The target is the bifunctional autolysin from Eggerthellaceae, possibly a single domain of it.

Target sequence: MRDRSQRLHWIETLIGKDRQEARRNNALVIPTDDGDMAIAFSSIVEVVAASRVQPLALLPEQFCGVLFRGNELAPIVDTRAPDTGPGHVVLVEGEGCLLGLQFYGTPYVVDLDETEHALLAIERRPSFPSGTLPLLDIDAVAKALLALD

Starting minibinder sequence: SSDFLKKLRSKLGDPDNTYLSERQANGLITLLRILTQTEKGRKEAIEVLRELVKDYTKPIKIKRGDKEVEVDPNKLSSDKDFEEIIEKLLSLN

Predicted starting complex, target first:
């Protein structure tokens, strides 16, 4: 778990990702019920407060609601990490579709070039060896969640 | 719920605009796709589309890429009518 200064750092790094010409291969690591999972900065559209999620009845069980980003509507999946603080949604784009991952707790930033990691096609797969950071394949996640080809 | 449907109409249902933007179309199609994964969600998908077209009197064009679907509110009365349009919208992907 990260302290308050680490939390401010990930916010500042994410805010500046479009302004930096850096060739860093950064990822945001979020808590989930299956452990920490990474999302490449290149897949991230925005991080917003979970209070903006609107519950919607009759969604399939993996979805906890929807979120309007301007006039674009995105389904939201809850990572189901323990509720230990303010909730956030990381909005990502995969297969041309906007979707969100709701998480609680403190995320952090890693440099994927300095971190042992492996691609995870399904966001709920805890099969990786100890010490290997799962990196979500957002296109594969979108295909699975939206039942695309 | 009715609160969501009212918000949906305020965000997407502009009766003076007979063409949804690409962002609006993508969001609508995505919602319809996840709702239609279950039987109970299929009924909600019908209500989503019904609420979207509620104030329109002219056909709406919904385009994704090079394909489009025309939704004519004057031809949508039964649940089957809405189900047919939903299937056409889902085929845009």
């Amino acid at each position: 778990m990260r302290d308050r200064s680490q939390r401010l750092h990930w916010i500042e790094t994410l805010i500046g990702k479009d302004r930096q010409e850096a060739r860093r291969n950064n990822a945001l690591v979020i808590p989930t019920d299956d452990g920490d999972m990474a999302i490449a900065f290149s897949s991230i559209v925005e991080v917003v407060a979970a209070s903006r999620v609107q519950p919607l009845a009759l969604l399939p069980e993996q979805f906890c609601g929807v979120l309007f980003r301007g006039n674009e509507l995105a389904p939201i999946v809850d990572t189901r990490a323990p509720d230990t603080g303010p909730g956030h949604v990381v909005l990502v784009e995969g297969e041309g579709c906007l979707l969100g991952l709701q998480f609680y707790g403190t995320p952090y930033v890693v440099d994927l070039d300095e971190t042992e990691h492996a691609l995870l096609a399904i966001e709920r797969r805890p099969s990786f060896p100890s010490g290997t950071l799962p990196l979500l394949d957002i296109d594969a996640v979108a295909k699975a969640l939206l039942a695309l080809d | 719920s009715s609160d969501f449907l009212k918000k949906l109409r305020s965000k997407l249902g502009d009766p003076d605009n007979t063409y949804l933007s690409e962002r609006q179309a993508n969001g609508l199609i995505t919602l319809l796709r996840i709702l239609t994964q279950t039987e109970k969600g299929r009924k909600e998908a019908i209500e989503v589309l019904r609420e979207l077209v509620k104030d329109y009197t002219k056909p709406i064009k919904i385009k994704r890429g090079d394909k489009e679907v025309e939704v004519d509110p004057n031809k949508l009365s039964s649940d089957k009518d809405f189900e047919e349009i939903i299937e056409k919208l889902l085929s845009l992907n």

All structures and binding outcomes here are computed predictions, not measurements.

## Design 1

The swaps F4->Y and T57->S were predicted to do little to binding. In helix 1, binder F4 had packed against target L56, V66, F68 and L73. Tyrosine kept only L56, while binder N26 gained a hydrogen bond to the backbone of target G96, perhaps compensating. Binder position 57, in a loop, had no lasting target contact either way. The starting sequence remained the template, the best design so far.

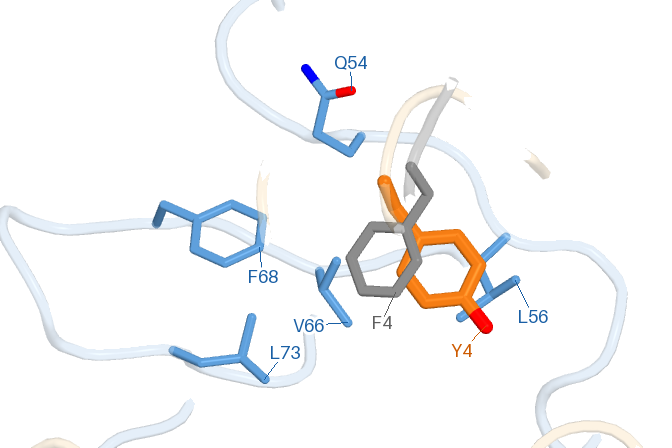
F4->Y beside target L56, V66, F68 and L73, with the old side chain gray, the new one orange and target residues blue. Here and below, any dashes link polar atoms that lie close in one sampled model; the text follows the consensus of the predictions, so the two can differ.

## Design 2

With R23->K and I34->Y installed in helix 2, the model expected an inferior binder. Lysine traded arginine's salt bridge with target E72 for one with E93. Binder I34 had sat against the nonpolar target residues L59, F63 and P75. Tyrosine lost L59 and P75, reaching P60 and the L145 backbone instead. The large ring may have fitted poorly, though either swap could have been responsible. Neither was kept.

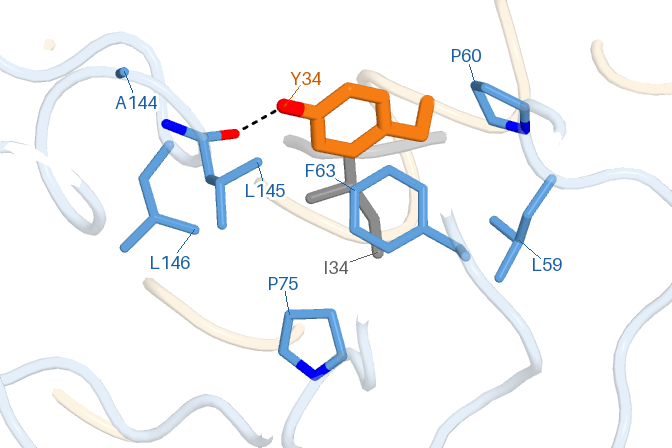
I34->Y among target L59, P60, F63, P75 and L145.

## Design 3

Q24->D rendered the binder far less sticky in the prediction. Glutamine, on helix 2, had rested against target N71, which the shorter aspartate only grazed. Binder T30 also lost target L146, and binder L31 lost target L73. Reduced reach, or a negative charge near target E72, may have unsettled the helix. The template kept Q24.

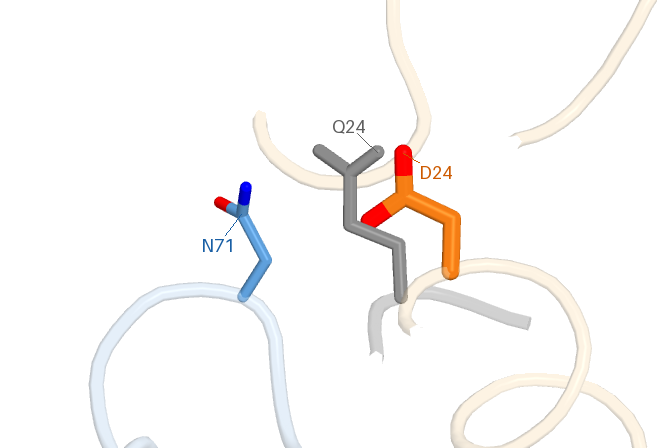
Q24->D next to target N71.

## Design 4

When K7->H and K11->T were introduced, the modelled complex was about as tight as before. Both helix 1 lysines had lain against target F68, and their replacements did too. Binder H7 added a hydrogen bond to target Q54 and binder T11 reached target N71, while binder F4 lost target L73. The lysine charges seemed dispensable, but the template stayed as it was.

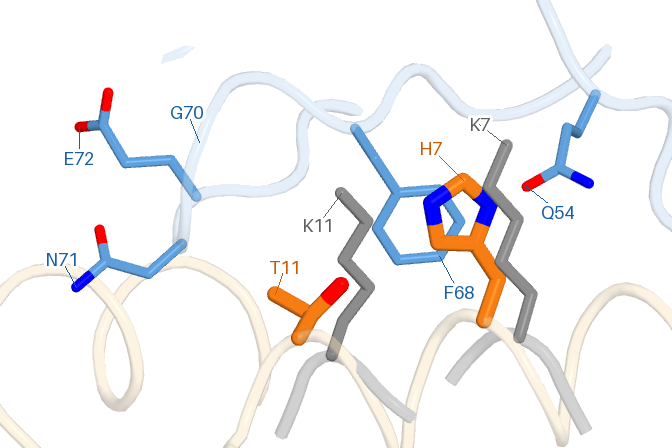
K7->H and K11->T near target Q54, F68 and N71.

## Design 5

In the T30->S variant, the binder's predicted hold was far stronger. Threonine, on helix 2, had touched target P75 and L146; serine kept only L146. Binder L31 gained target L56 and binder N26 hydrogen-bonded to the target G96 backbone, although binder F4, Q37 and E44 each gave up some contact.

Serine is threonine minus a methyl group, and removing that branch may have let the helix settle more comfortably. The contacts alone did not explain so large a gain. This design became the template.

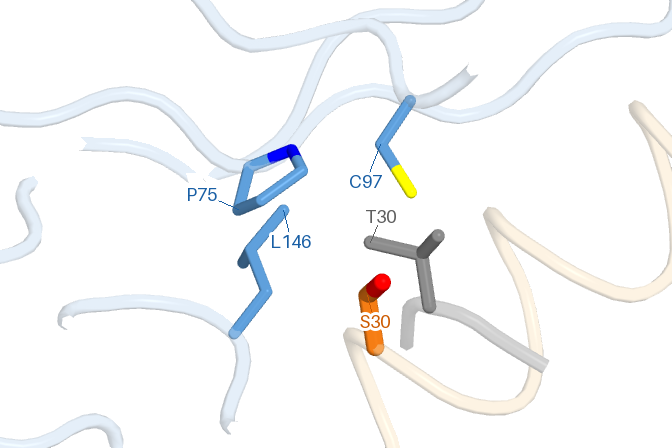
T30->S beside target P75, C97 and L146.

## Design 6

The variant with N17->S and I34->L was predicted to be affinity-enhancing. Binder loop position 17 made no stable target contact before or after. Leucine at 34 met the same target residues as isoleucine had in the template: P60, F63, P75 and L146. Binder L12 gained target F68 and binder L35 gained target L58, while binder L31 lost target L56.

Leucine branches farther from the backbone and suits helices better, which may have helped, but the swaps were not tested separately. Both entered the template.

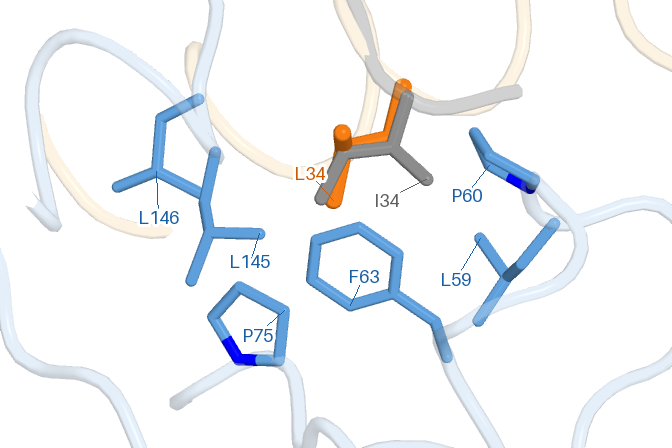
I34->L among target P60, F63, P75 and L146.

## Design 7

For L12->M and L28->M, the predicted call was essentially no change in binding. At the end of helix 1, methionine 12 lay against target L73, whereas leucine had touched F68. Methionine 28, on helix 2, brushed target L73 where leucine had made no regular contact. Exchanging similar nonpolar side chains apparently just redistributed the packing. Neither swap was retained.

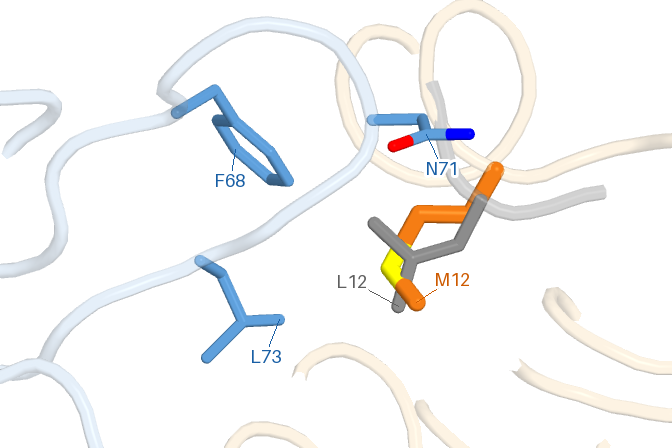
L12->M near target F68, N71 and L73.

## Design 8

With L31->W installed, the binder was expected to be far inferior. Binder L31, midway along helix 2, had packed against target L73. With tryptophan, the model could not place the binder reliably, so no new contacts could be read. The double ring was probably too bulky for this spot. L31 stayed in the template.

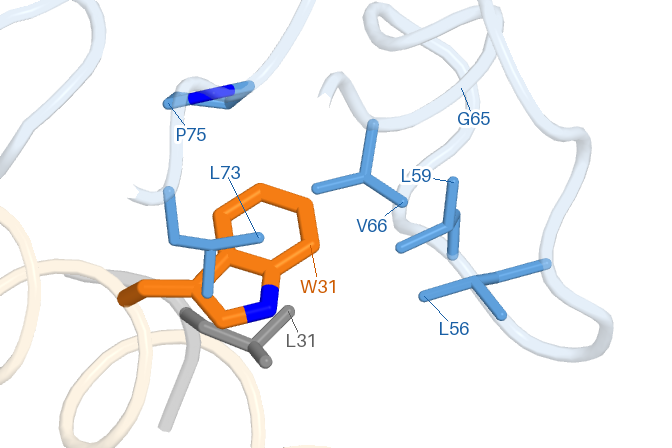
L31->W near target L56, L59, V66 and L73.

## Design 9

F4->Y and R33->F made the binder stickier toward the target in the model. Binder Y4 kept target Q54 and L56 but lost V66 and F68. On helix 2, arginine 33 had touched target A147, and phenylalanine covered L146 as well. Binder K7 gained target Q54, binder Q37 gained target P60, and binder T38 hydrogen-bonded to the target L58 backbone.

An aromatic ring plausibly suited this nonpolar patch better than a charged side chain. F4->Y had also appeared in the neutral design 1, but with another partner and template, so the credit could not be assigned. Both swaps were carried forward.

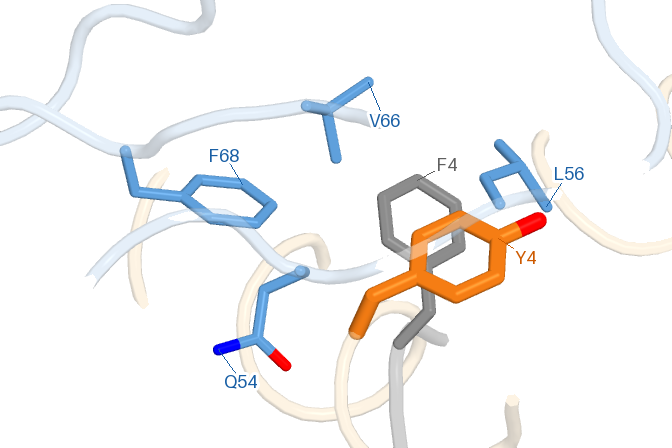
F4->Y beside target Q54, L56, V66 and F68.

## Design 10

When G27->D and L31->I were introduced on helix 2, the computed complex was far weaker. Binder G27 had only skimmed target L73; aspartate pressed against it and hydrogen-bonded to its backbone. Isoleucine 31 still touched target L73, but binder K7, L12 and Q24 lost target Q54, F68 and N71, respectively. A charged side chain in glycine's place, isoleucine's different branching, or both may have shifted the binder. The template was unchanged.

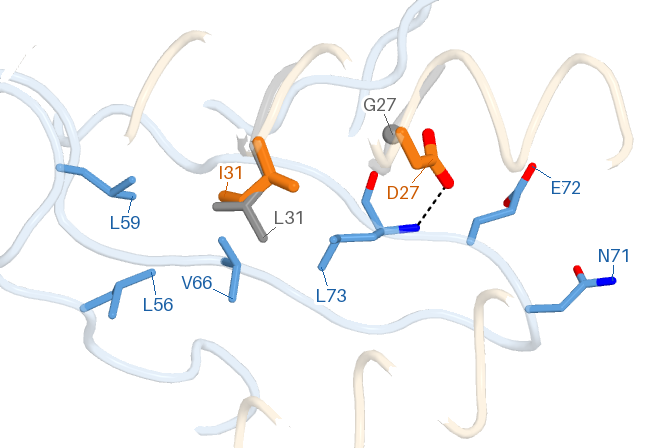
G27->D and L31->I around target N71, E72 and L73.

## Design 11

In the variant with L31->W and E44->D, the predicted hold was far weaker. Binder L31 had met target L73, and binder E44, on helix 3, had met target L58. No trustworthy bound arrangement emerged after the swaps. Tryptophan alone had done the same in design 8, so little could be learned about aspartate. Both were discarded.

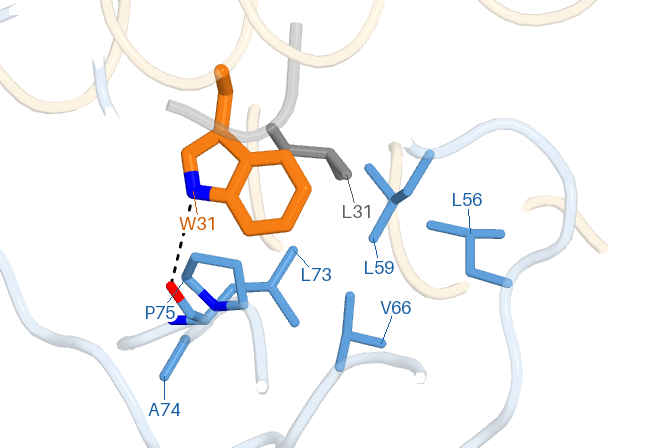
L31->W near target L56, L59, L73 and P75.

## Design 12

Variant L34->Q was predicted to be strongly affinity-lowering. Glutamine kept target P60 and F63 and hydrogen-bonded to the L145 backbone, but lost leucine's packing on P75 and L146. Tyrosine in design 2 had likewise gained that backbone bond and lost P75. The bond apparently could not repay the loss of a snug nonpolar fit. The template kept L34.

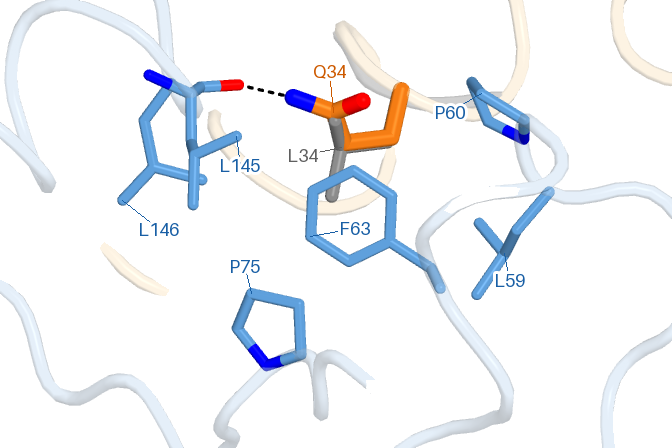
L34->Q among target P60, F63, P75, L145 and L146.

## Design 13

For G41->L and E44->Y, the predicted call was sharply reduced binding. Both sat on helix 3, where glycine had grazed target L58 and glutamate had leaned on it. The variant's placement was too uncertain to assign contacts. The larger side chains may have crowded target L58, though their effects could not be separated. Neither was adopted.

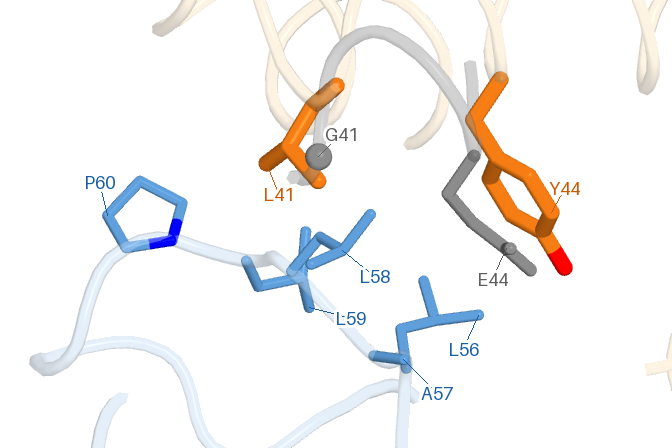
G41->L and E44->Y near target A57, L58 and L59.

## Design 14

With F33->P and Q37->S installed, the model expected a much poorer binder. Binder F33 had covered target L146 and A147, and binder Q37 had touched target P60. The variant gave no dependable complex. Proline lacks the backbone NH that a helix needs and may have distorted helix 2, while serine may have been too short to reach its partner. The template stood.

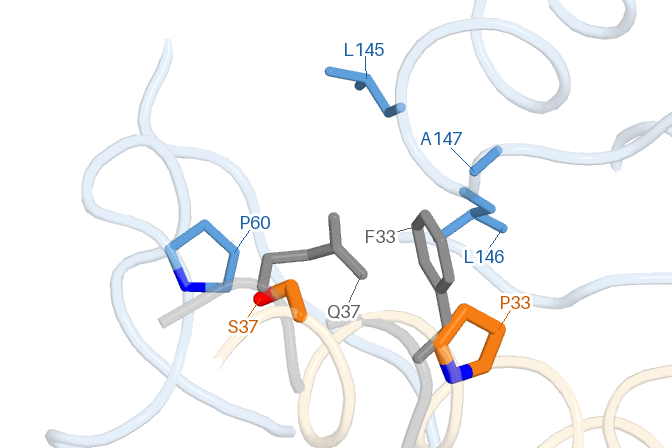
F33->P and Q37->S near target P60, L146 and A147.

## Design 15

N93->Q left the binder about as sticky as before in the prediction. Asparagine, the binder's last residue, had hydrogen-bonded to the backbones of target L146 and A147. The longer glutamine lost the A147 bond, but touched target L148 and formed a backbone-to-backbone bond with target D149. The chain end seemed able to accommodate either amide, and N93 was retained.

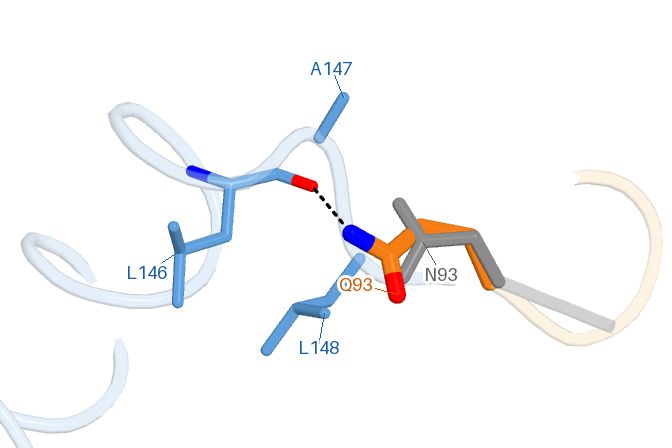
N93->Q beside target L146, A147 and L148.

## What the target wants

Design 9 was the best overall, carrying F4->Y, N17->S, T30->S, R33->F and I34->L. It was predicted to bind far better than the start, with a confidently modelled interface.

Final sequence: SSDYLKKLRSKLGDPDSTYLSERQANGLISLLFLLTQTEKGRKEAIEVLRELVKDYTKPIKIKRGDKEVEVDPNKLSSDKDFEEIIEKLLSLN

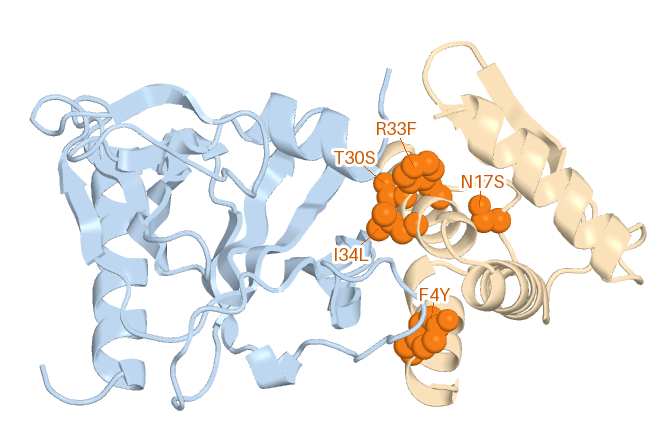
The whole final complex, with the target pale blue, the binder pale orange and side chains that differ from the start as orange spheres.

The predictions favored a closely fitted, largely nonpolar face on binder helix 2: leucine 31 against target L73, and leucine 34 against target P60, F63, P75 and L146. Small serine at binder position 30 gave the clearest single gain, and phenylalanine 33, over target L146 and A147, belonged to an improved pair. At the polar edge, they favored binder Q24 against target N71, while binder R23 formed salt bridges with target E72 and E93. Helix 1 covered target Q54, L56 and F68 and tolerated several swaps.

The predictions argued against tryptophan at binder position 31, glutamine at 34 and aspartate at 24. Less certainly, because they came paired, they disfavored tyrosine at 34, isoleucine at 31, proline at 33, serine at 37, bulk at 44, and replacing glycines 27 and 41. Overall, they favored side chains that fitted the available space over added bulk or extra hydrogen bonds.